# Minibinder mutations against a DUF5753 domain protein

The target is a DUF5753 domain-containing protein from Nocardiopsaceae, possibly just one domain of it. The site is mostly helices and loops, mixing aromatic and aliphatic side chains with several acidic ones.

Target sequence: MGWTSGARLTRIERNEWKFPKRDEIEALLDLYGVEGDDRAHLLSLAEEARGRSDWHKYADLFPGALPDLEAEAVRIRTYEVVLIPGLLQTPDYAAAVSLASQVVPPEQIDRKVESRMARRAVLDLPQGPQLTAVIDEPALRKVVGSHSIMAEQLRFLIGMAAHYKVTLLVIADESGAHPAVDGAFTLFDFPRPEPGIVSIPTVVEALYVEDEDYFDKHALIFDAVQNLALDPQRSLDLIGSIAAEHDKRA

Starting minibinder, 64 residues with three helices: SYLAMRRMIDKLLRPRRNGKAGQVTHEEPKEMTREAIKFIKEHPKYGKPIFIALMEFITAVANN

Computed backbone of the complex, before any changes:
């Protein structure tokens, strides 16, 4: 937890706190003079928030937080198993991922891709994050969309490795088992004294965890997978080889 | 902004110390409520977490 001096986040201790009933909320709004559209908006938020009091569900109250985390971090460390990291995706690859998901309506795919491409621009900001990406070899081989889409995606990765804020590493299949058996995750570091965040994708939503011990354990796991990865040049060589394989089959 | 949201939550949940005579005044909770509402209007995606923090703050003040 990112506690400040004399302050405690009480999310873990919220079993001592009961979310107020509607009439209690209305009485508080009356006491503090909240009227009109502001009152209606707050009462709507109250109904949406009712019953969501634990720290884990607190994270799911931040829909759309990922772009803000990406823009405000000083460092991002991401480990991916089956997909290319979002900040490094081409438009065609991102569209193919959205189409394959079957939960994104086809008419919304262009908008989601445009949003994802706009997010890549954070890497070009002077105060933008440093990015270290460790990618398992299977993510480079899985045919997302088509062999032509994959070849373009992998060539984009090679180009991005020249970016001064990007470190790109690959774990080769021959490396065997490694400590990140539970799947992909991302670490966000922020300017001091703000605590770091672990982001864990799930089928439906991303989970964002602020717990310090949880973050530290994931940082150790990230160090381990980074040490298992090929060095930068060998990583690029492997990406290039796989891109050529996709080209031959396109 | 995520960091702005974090700072707002910290402001709401920071242990409150009585400044004078050991009493809580109604002016502080009213000002904090206005600030939180302004934040919610400026950052709709963070409305729920800020609102929950605000309710926790107000309830704690009322119980003192």
């Amino acid at each position: 937890m990112g506690w400040t001096s004399g302050a405690r986040l009480t999310r873990i201790e919220r079993n001592e706190w009961k979310f107020p009933k509607r009439d209690e909320i209305e009485a508080l709004l009356d006491l503090y003079g909240v009227e009109g559209d502001d009152r209606a908006h707050l009462l709507s938020l109250a109904e949406e928030a009712r019953g969501r009091s634990d720290w884990h569900k607190y994270a799911d109250l931040f829909p759309g937080a990922l772009p803000d985390l990406e823009a405000e971090a000083v460092r991002i460390r991401t480990y991916e198993v089956v997909l290319i990291p979002g900040l490094l995706q081409t438009p065609d690859y991102a569209a193919a991922v959205s189409l394959a998901s079957q939960v994104v309506p086809p008419e919304q795919i262009d908008r989601k891709v445009e949003s994802r491409m706009a997010r890549r621009a954070v890497l070009d900001l002077p105060q933008g994050p440093q990015l270290t990406a460790v990618i398992d070899e299977p993510a480079l081989r899985k045919v997302v969309g088509s062999h032509s889409i994959m070849a373009e995606q992998l060539r984009f990765l090679i180009g991005m490795a020249a970016h001064y804020k990007v470190t790109l590493l690959v774990i080769a299949d021959e490396s065997g088992a490694h400590p990140a058996v539970d799947g992909a995750f991302t670490l966000f570091d922020f300017p001091r004294p703000e605590p770091g965040i672990v982001s864990i994708p799930t089928v439906v939503e991303a989970l964002y965890v602020e717990d310090e011990d949880y973050f530290d354990k994931h940082a150790l796991i990230f160090d381990a997978v980074q040490n298992l990865a090929l060095d930068p040049q060998r990583s690029l060589d492997l990406i290039g080889s796989i891109a050529a394989e996709h080209d031959k089959r396109a | 902004s995520y960091l702005a949201m974090r700072r707002m939550i910290d402001k709401l949940l920071r242990p409150r110390r009585n400044g004078k005579a050991g009493q809580v005044t109604h002016e502080e909770p009213k000002e904090m409520t206005r600030e939180a509402i302004k934040f919610i209007k400026e950052h709709p995606k963070y409305g729920k977490p800020i609102f929950i923090a605000l309710m926790e703050f107000i309830t704690a003040v009322a119980n003192n």

Every structure and binding outcome here came from computation rather than experiment. All mutations were in the binder, and each mutant was built on and compared with the working design, the best one up to that point.

## S1K

In the S1K mutant, predicted binding was weaker than in the starting design. Binder Ser1 had hydrogen-bonded to target Glu72. Lysine might seem a natural partner for that acid, but the mutant could not be placed reliably, so the cause stayed unclear. Serine was kept.

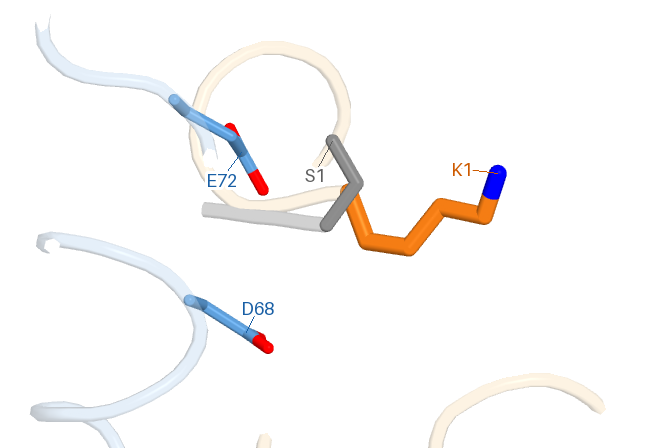
S1K overlaid on the earlier pose near target Asp68 and Glu72, with the old side chain gray, the new one orange and target residues blue. Only one of the repeated predictions is pictured each time, with dashes for its possible hydrogen bonds; the description keeps to bonds found in a majority of the models.

## I58L

According to the prediction, I58L bound about as well as the working design. Isoleucine had touched target Leu28, and leucine also reached Tyr32. However, the binder shifted and its Ser1 and Tyr2 lost hydrogen bonds to target Glu72, perhaps cancelling the gain. The working design stood.

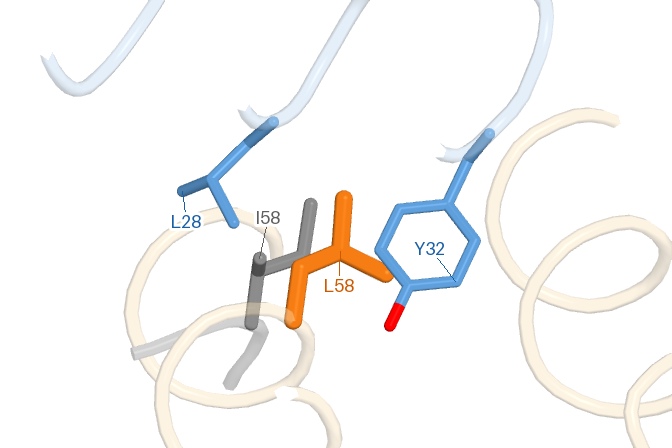
I58L beside target Leu28 and Tyr32.

## F51P+E56K

With F51P+E56K, predicted affinity fell sharply, and the pair was dropped. Binder Phe51 had nestled among target Phe19, Ile25, Leu42 and Ala46, while binder Glu56 lay against target Trp17. No dependable pose emerged. Proline probably cost both packing and helix stability, though the lysine may have contributed.

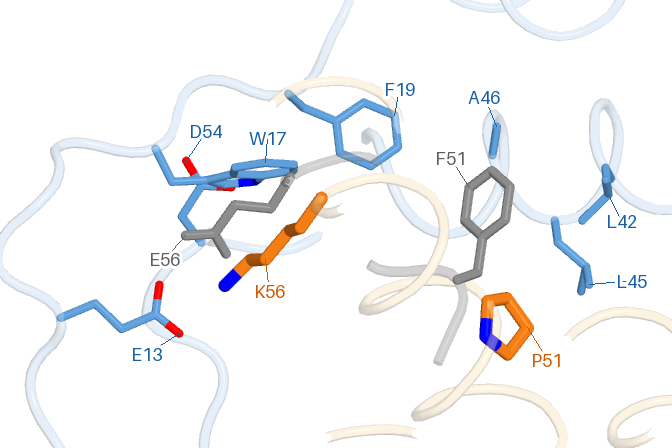
F51P+E56K with target Trp17, Phe19, Leu42 and Ala46.

## K48V

The K48V mutant's computed affinity was far higher, and it became the working design. Lysine had formed a salt bridge with target Glu48 but also sat near the positive target Arg52. Valine gave up the bridge and rested against target Glu48 and Ala49. Relief from repulsion, along with compact nonpolar packing, plausibly outweighed the lost ion pair.

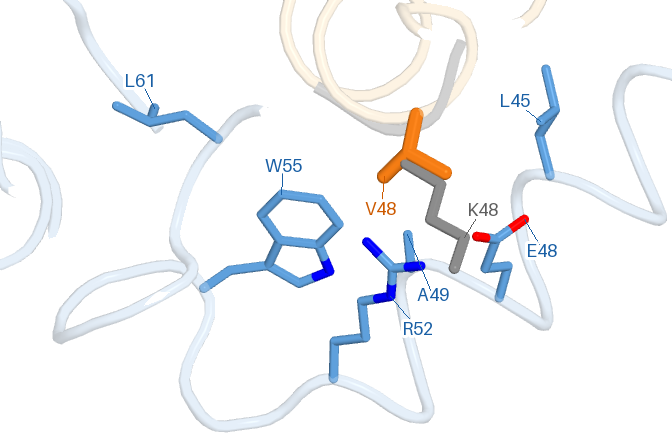
K48V near target Glu48, Ala49 and Arg52.

## Y2I+T33A

Introducing Y2I+T33A made a far looser predicted partner, so neither was kept. Binder Tyr2 had lain among target Phe62, Leu69, Phe190 and Ile197, whereas binder Thr33 only grazed the target. That made the lost ring the likelier cause, but the mutations were not separated and the mutant had no trustworthy pose.

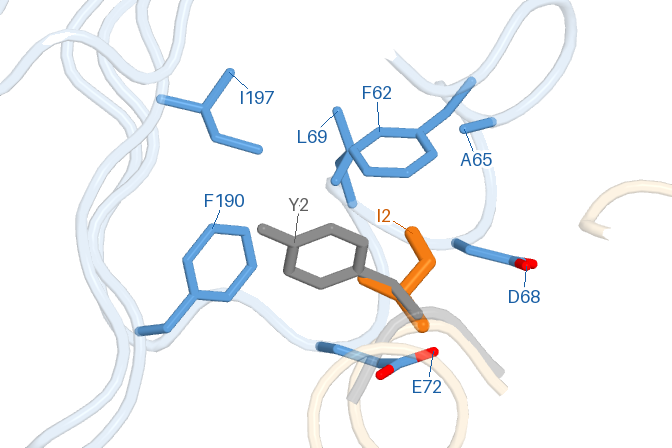
Y2I overlaid on the earlier pose among target Phe62, Leu69, Phe190 and Ile197.

## R6L+K41Y+Y46W+E56P

Against the working design, R6L+K41Y+Y46W+E56P was predicted to be far worse and was discarded. Binder Arg6 and Lys41 had paired with target Glu210 and Asp38, and binder Tyr46 had hydrogen-bonded to target Asp68. The mutations removed those charges and the hydroxyl, and put proline into helix 3. Any of these could have hurt, and the modelled placement was too uncertain to say which.

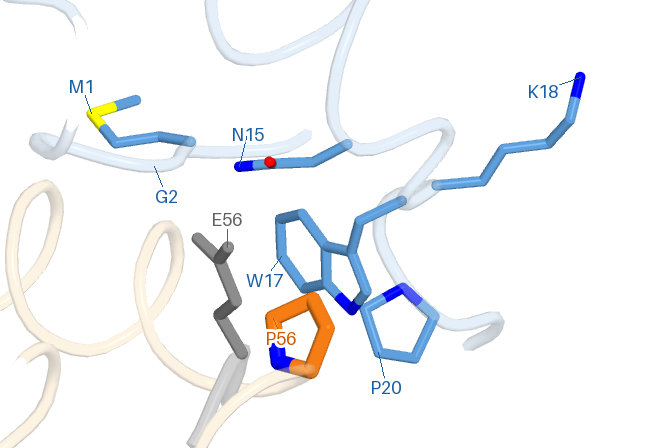
E56P overlaid on the earlier pose near target Trp17 and Pro20.

## I9V+A53V+E56L+I58F

In the I9V+A53V+E56L+I58F mutant, modelled binding was weaker, and nothing was carried forward. Binder Val9 reached target Phe62, and binder Val53 brushed target Leu9. Positions 56 and 58 kept their partners, while binder Met55 lost target Ile25. These small contact changes did not clearly explain the decline.

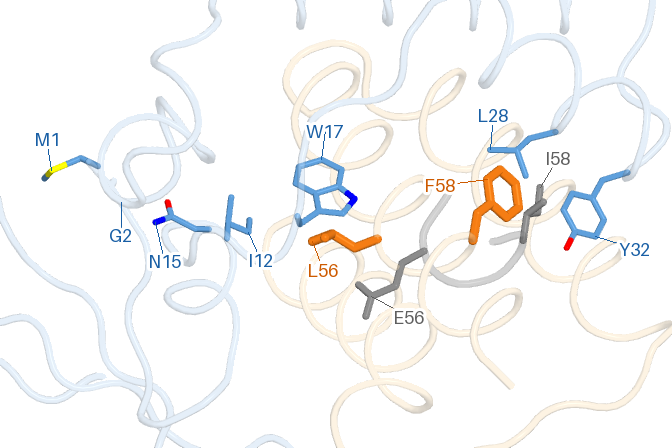
E56L+I58F with target Trp17, Leu28 and Tyr32.

## R6K+R16V

The prediction had R6K+R16V binding better, and both mutations entered the working design. Binder Arg6 had formed a salt bridge with target Glu210, while lysine bridged to both Glu194 and Glu210. Position 16 had no lasting target contact before or after. The added charge pairing was a plausible reason, although an indirect effect of R16V could not be excluded.

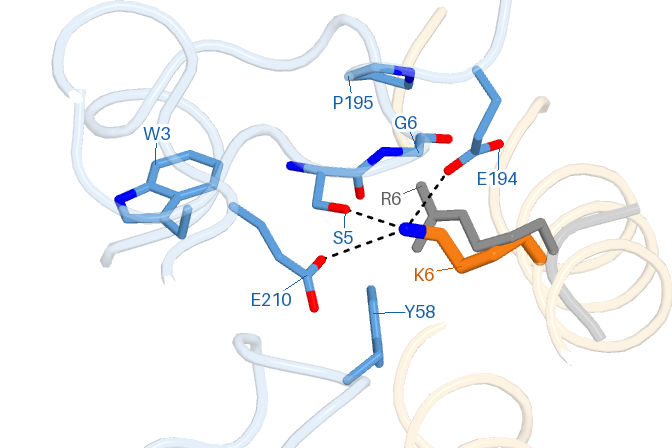
R6K near target Glu194, Pro195 and Glu210.

## F51W+I52L

Predicted affinity dropped steeply with F51W+I52L, which was set aside. Tryptophan reached target Leu28 and Leu29 and hydrogen-bonded to the Leu42 backbone, but lost Phe19. The new leucine kept target Phe19 and Ala49 while losing Trp17 and Trp55. Binder Ile37 also came away from target Asp38 and Leu42, suggesting that the bigger ring may have disturbed neighboring packing.

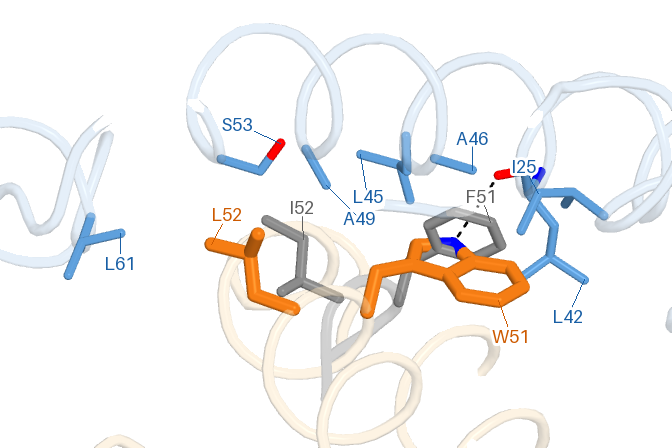
F51W+I52L with target Ile25, Leu42, Leu45 and Ala49.

## S1N+Y46W+F51L+E56M

The computed affinity of S1N+Y46W+F51L+E56M was much lower, leaving the working design unchanged. Binder positions 1 and 46 lost their hydrogen bonds to target Glu72 and Asp68, and binder Leu51 fell short of target Ile25 and Leu42. Methionine kept target Trp17 and added Phe62. The pose also moved, so the damage was probably spread across the interface.

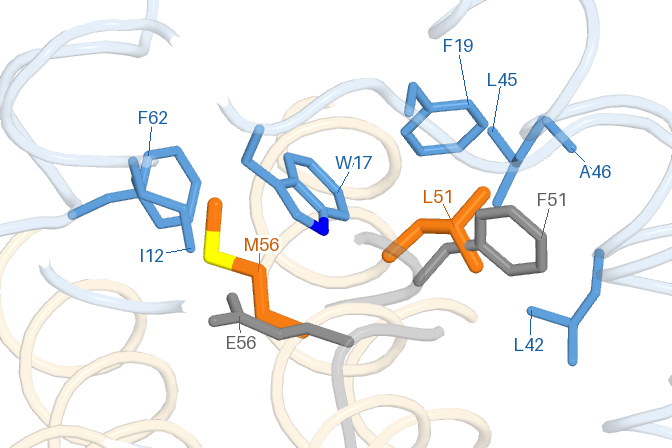
F51L+E56M with target Trp17, Phe19, Leu45 and Phe62.

## K6R+I9R+P29A+I58L

Building in K6R+I9R+P29A+I58L gave a tighter predicted partner and a new working design. Unlike the isoleucine it replaced, binder Arg9 engaged the target, forming salt bridges with Asp60 and Glu210. The restored Arg6 kept the bridges to target Glu194 and Glu210 and added a hydrogen bond to the Pro195 backbone. Binder Ala29 and Leu58 retained their predecessors' contacts, and binder His26 gained target Leu31. Better pairing with the acidic patch was a likely contributor, but no single mutation could be credited.

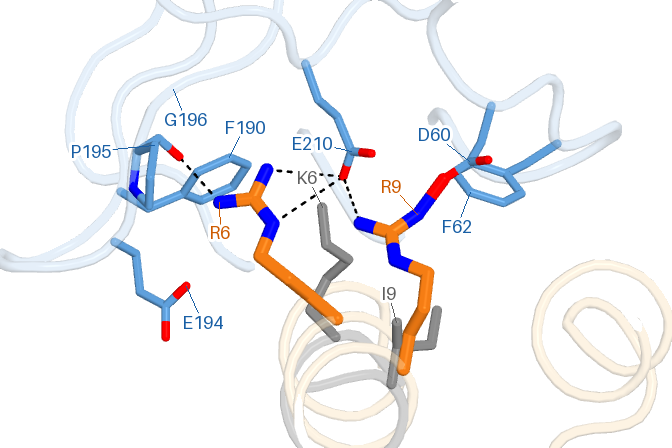
K6R+I9R near target Asp60, Glu194, Pro195 and Glu210.

## R7P+F51I+I52V+E56T

Relative to the working design, R7P+F51I+I52V+E56T was predicted to bind worse and was not adopted. Binder position 51 lost target Phe19 and Ile25, and position 52 lost target Ala49 and Trp55, while threonine still touched target Trp17. The smaller side chains may have underfilled this surface. Proline may also have strained helix 1, where Arg9 lost its bridge to target Asp60.

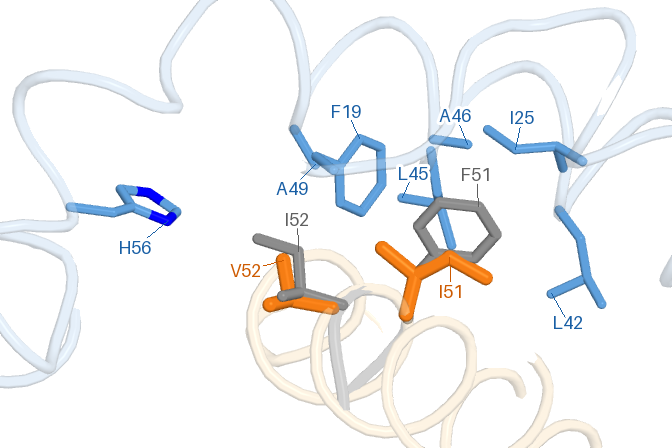
F51I+I52V with target Phe19, Ile25, Leu42 and Ala49.

## L3K+R9F+I52T+E56D

In the L3K+R9F+I52T+E56D mutant, expected binding was far weaker, so the working design stayed. Binder Lys3 kept the backbone hydrogen bond to target Glu72, but binder Phe9 traded salt bridges for contact with target Phe62. Threonine only skimmed target Phe19 and Ala49, and aspartate left target Trp17 to pair with Lys57. The pose shifted, and the new contacts apparently could not make up for the old.

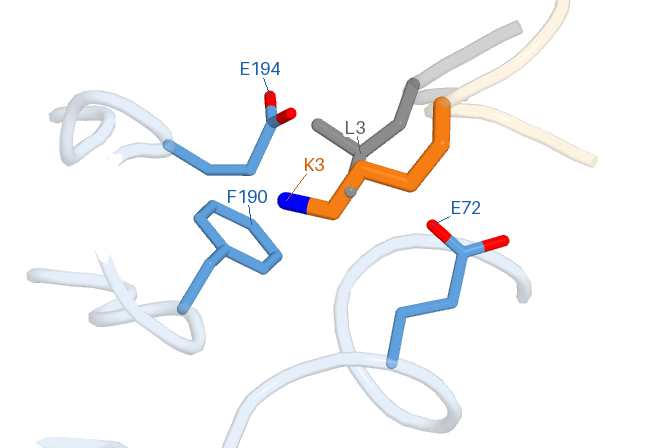
L3K beside target Glu72, Phe190 and Glu194.

## I37V

By the prediction, I37V bound much like the working design, which kept its isoleucine. Valine still met target Asp38 and Leu42 but no longer reached Val34, suggesting that this contact mattered little.

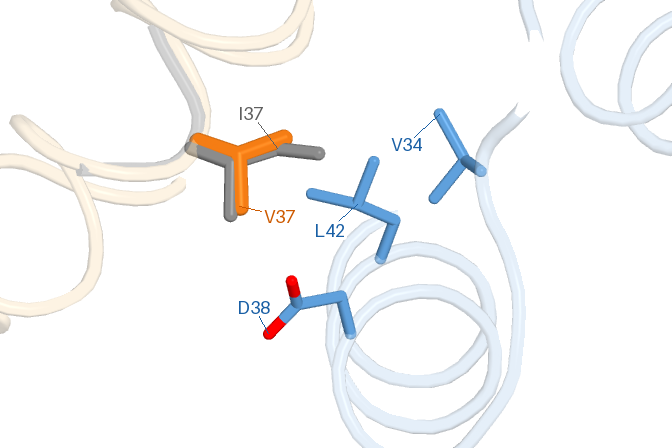
I37V with target Val34, Asp38 and Leu42.

## L58P

Predicted affinity worsened greatly with L58P, and leucine was retained. Proline still touched target Leu28 and Tyr32, but binder Ile52 and Met55 lost target Phe19 and Trp17, respectively. Proline lacks the amide hydrogen that a helix uses for backbone bonding, so it probably distorted helix 3.

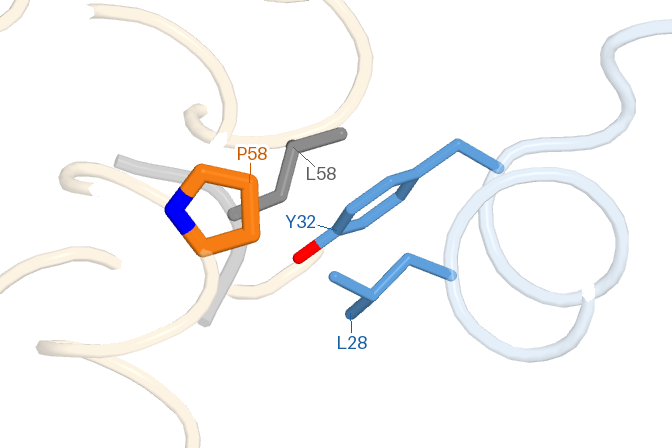
L58P beside target Leu28 and Tyr32.

## R6N+V16Q+R17W+T59L

Introducing R6N+V16Q+R17W+T59L made a looser predicted partner, and the set was not kept. Binder Asn6 hydrogen-bonded to target Arg8 and Glu194 but could not form arginine's salt bridges. Glutamine barely met the target, tryptophan picked up target Ala7 and Arg11, and leucine exchanged target Trp17 for Pro20 and Leu28. The lost charge pairing may have outweighed the new packing.

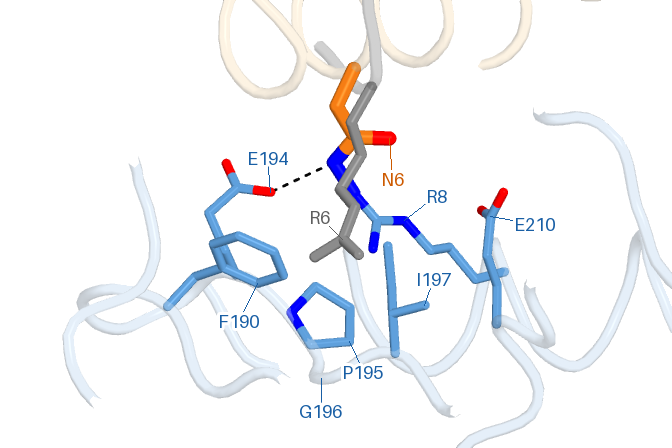
R6N near target Arg8, Glu194, Pro195 and Glu210.

## The resulting design

The best design overall carried I9R+R16V+P29A+K48V+I58L. Its predicted binding was far better than the start's, and its interface was modelled with confidence.

Final sequence: SYLAMRRMRDKLLRPVRNGKAGQVTHEEAKEMTREAIKFIKEHPKYGVPIFIALMEFLTAVANN

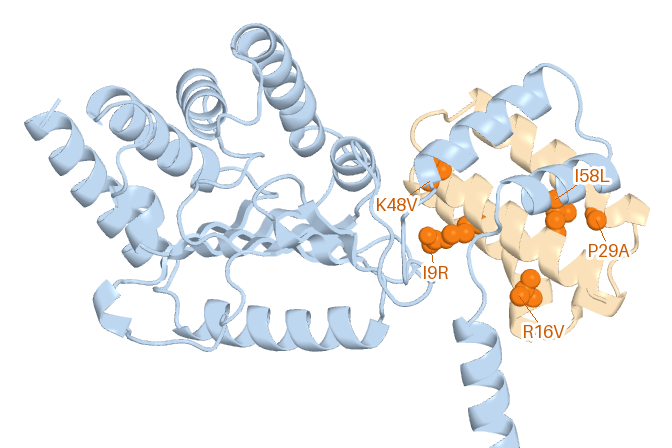
The whole final complex, with the target pale blue, the binder pale orange and side chains that differ from the start as orange spheres.

## What this target wants from a binder

The predictions favored a nonpolar face on binder helix 3. The clearest evidence was at position 48, where valine did far better than a lysine near target Arg52. Binder Phe51, Ile52 and Met55 covered the surface around target Trp17, Phe19, Ile25 and Leu42. Every mutant that replaced Phe51 or Ile52 fared worse, though always with other mutations present. Isoleucine or leucine served at binder position 58, and isoleucine or valine at 37.

On helix 1, the favored designs kept Ser1 by target Glu72 and the Tyr2 ring against target Leu69, Phe190 and Ile197. The best had positive side chains at 6 and 9, facing target Asp60, Glu194 and Glu210. It also retained binder Lys41 by target Asp38, and binder Lys45 and Tyr46 by target Asp68.

The predictions argued against lysine at binder position 1 or 48 and against new prolines within helices, most directly at 58. They also disfavored combinations that removed the Tyr2 ring or the salt bridges at 6 and 9, even when new contacts formed elsewhere.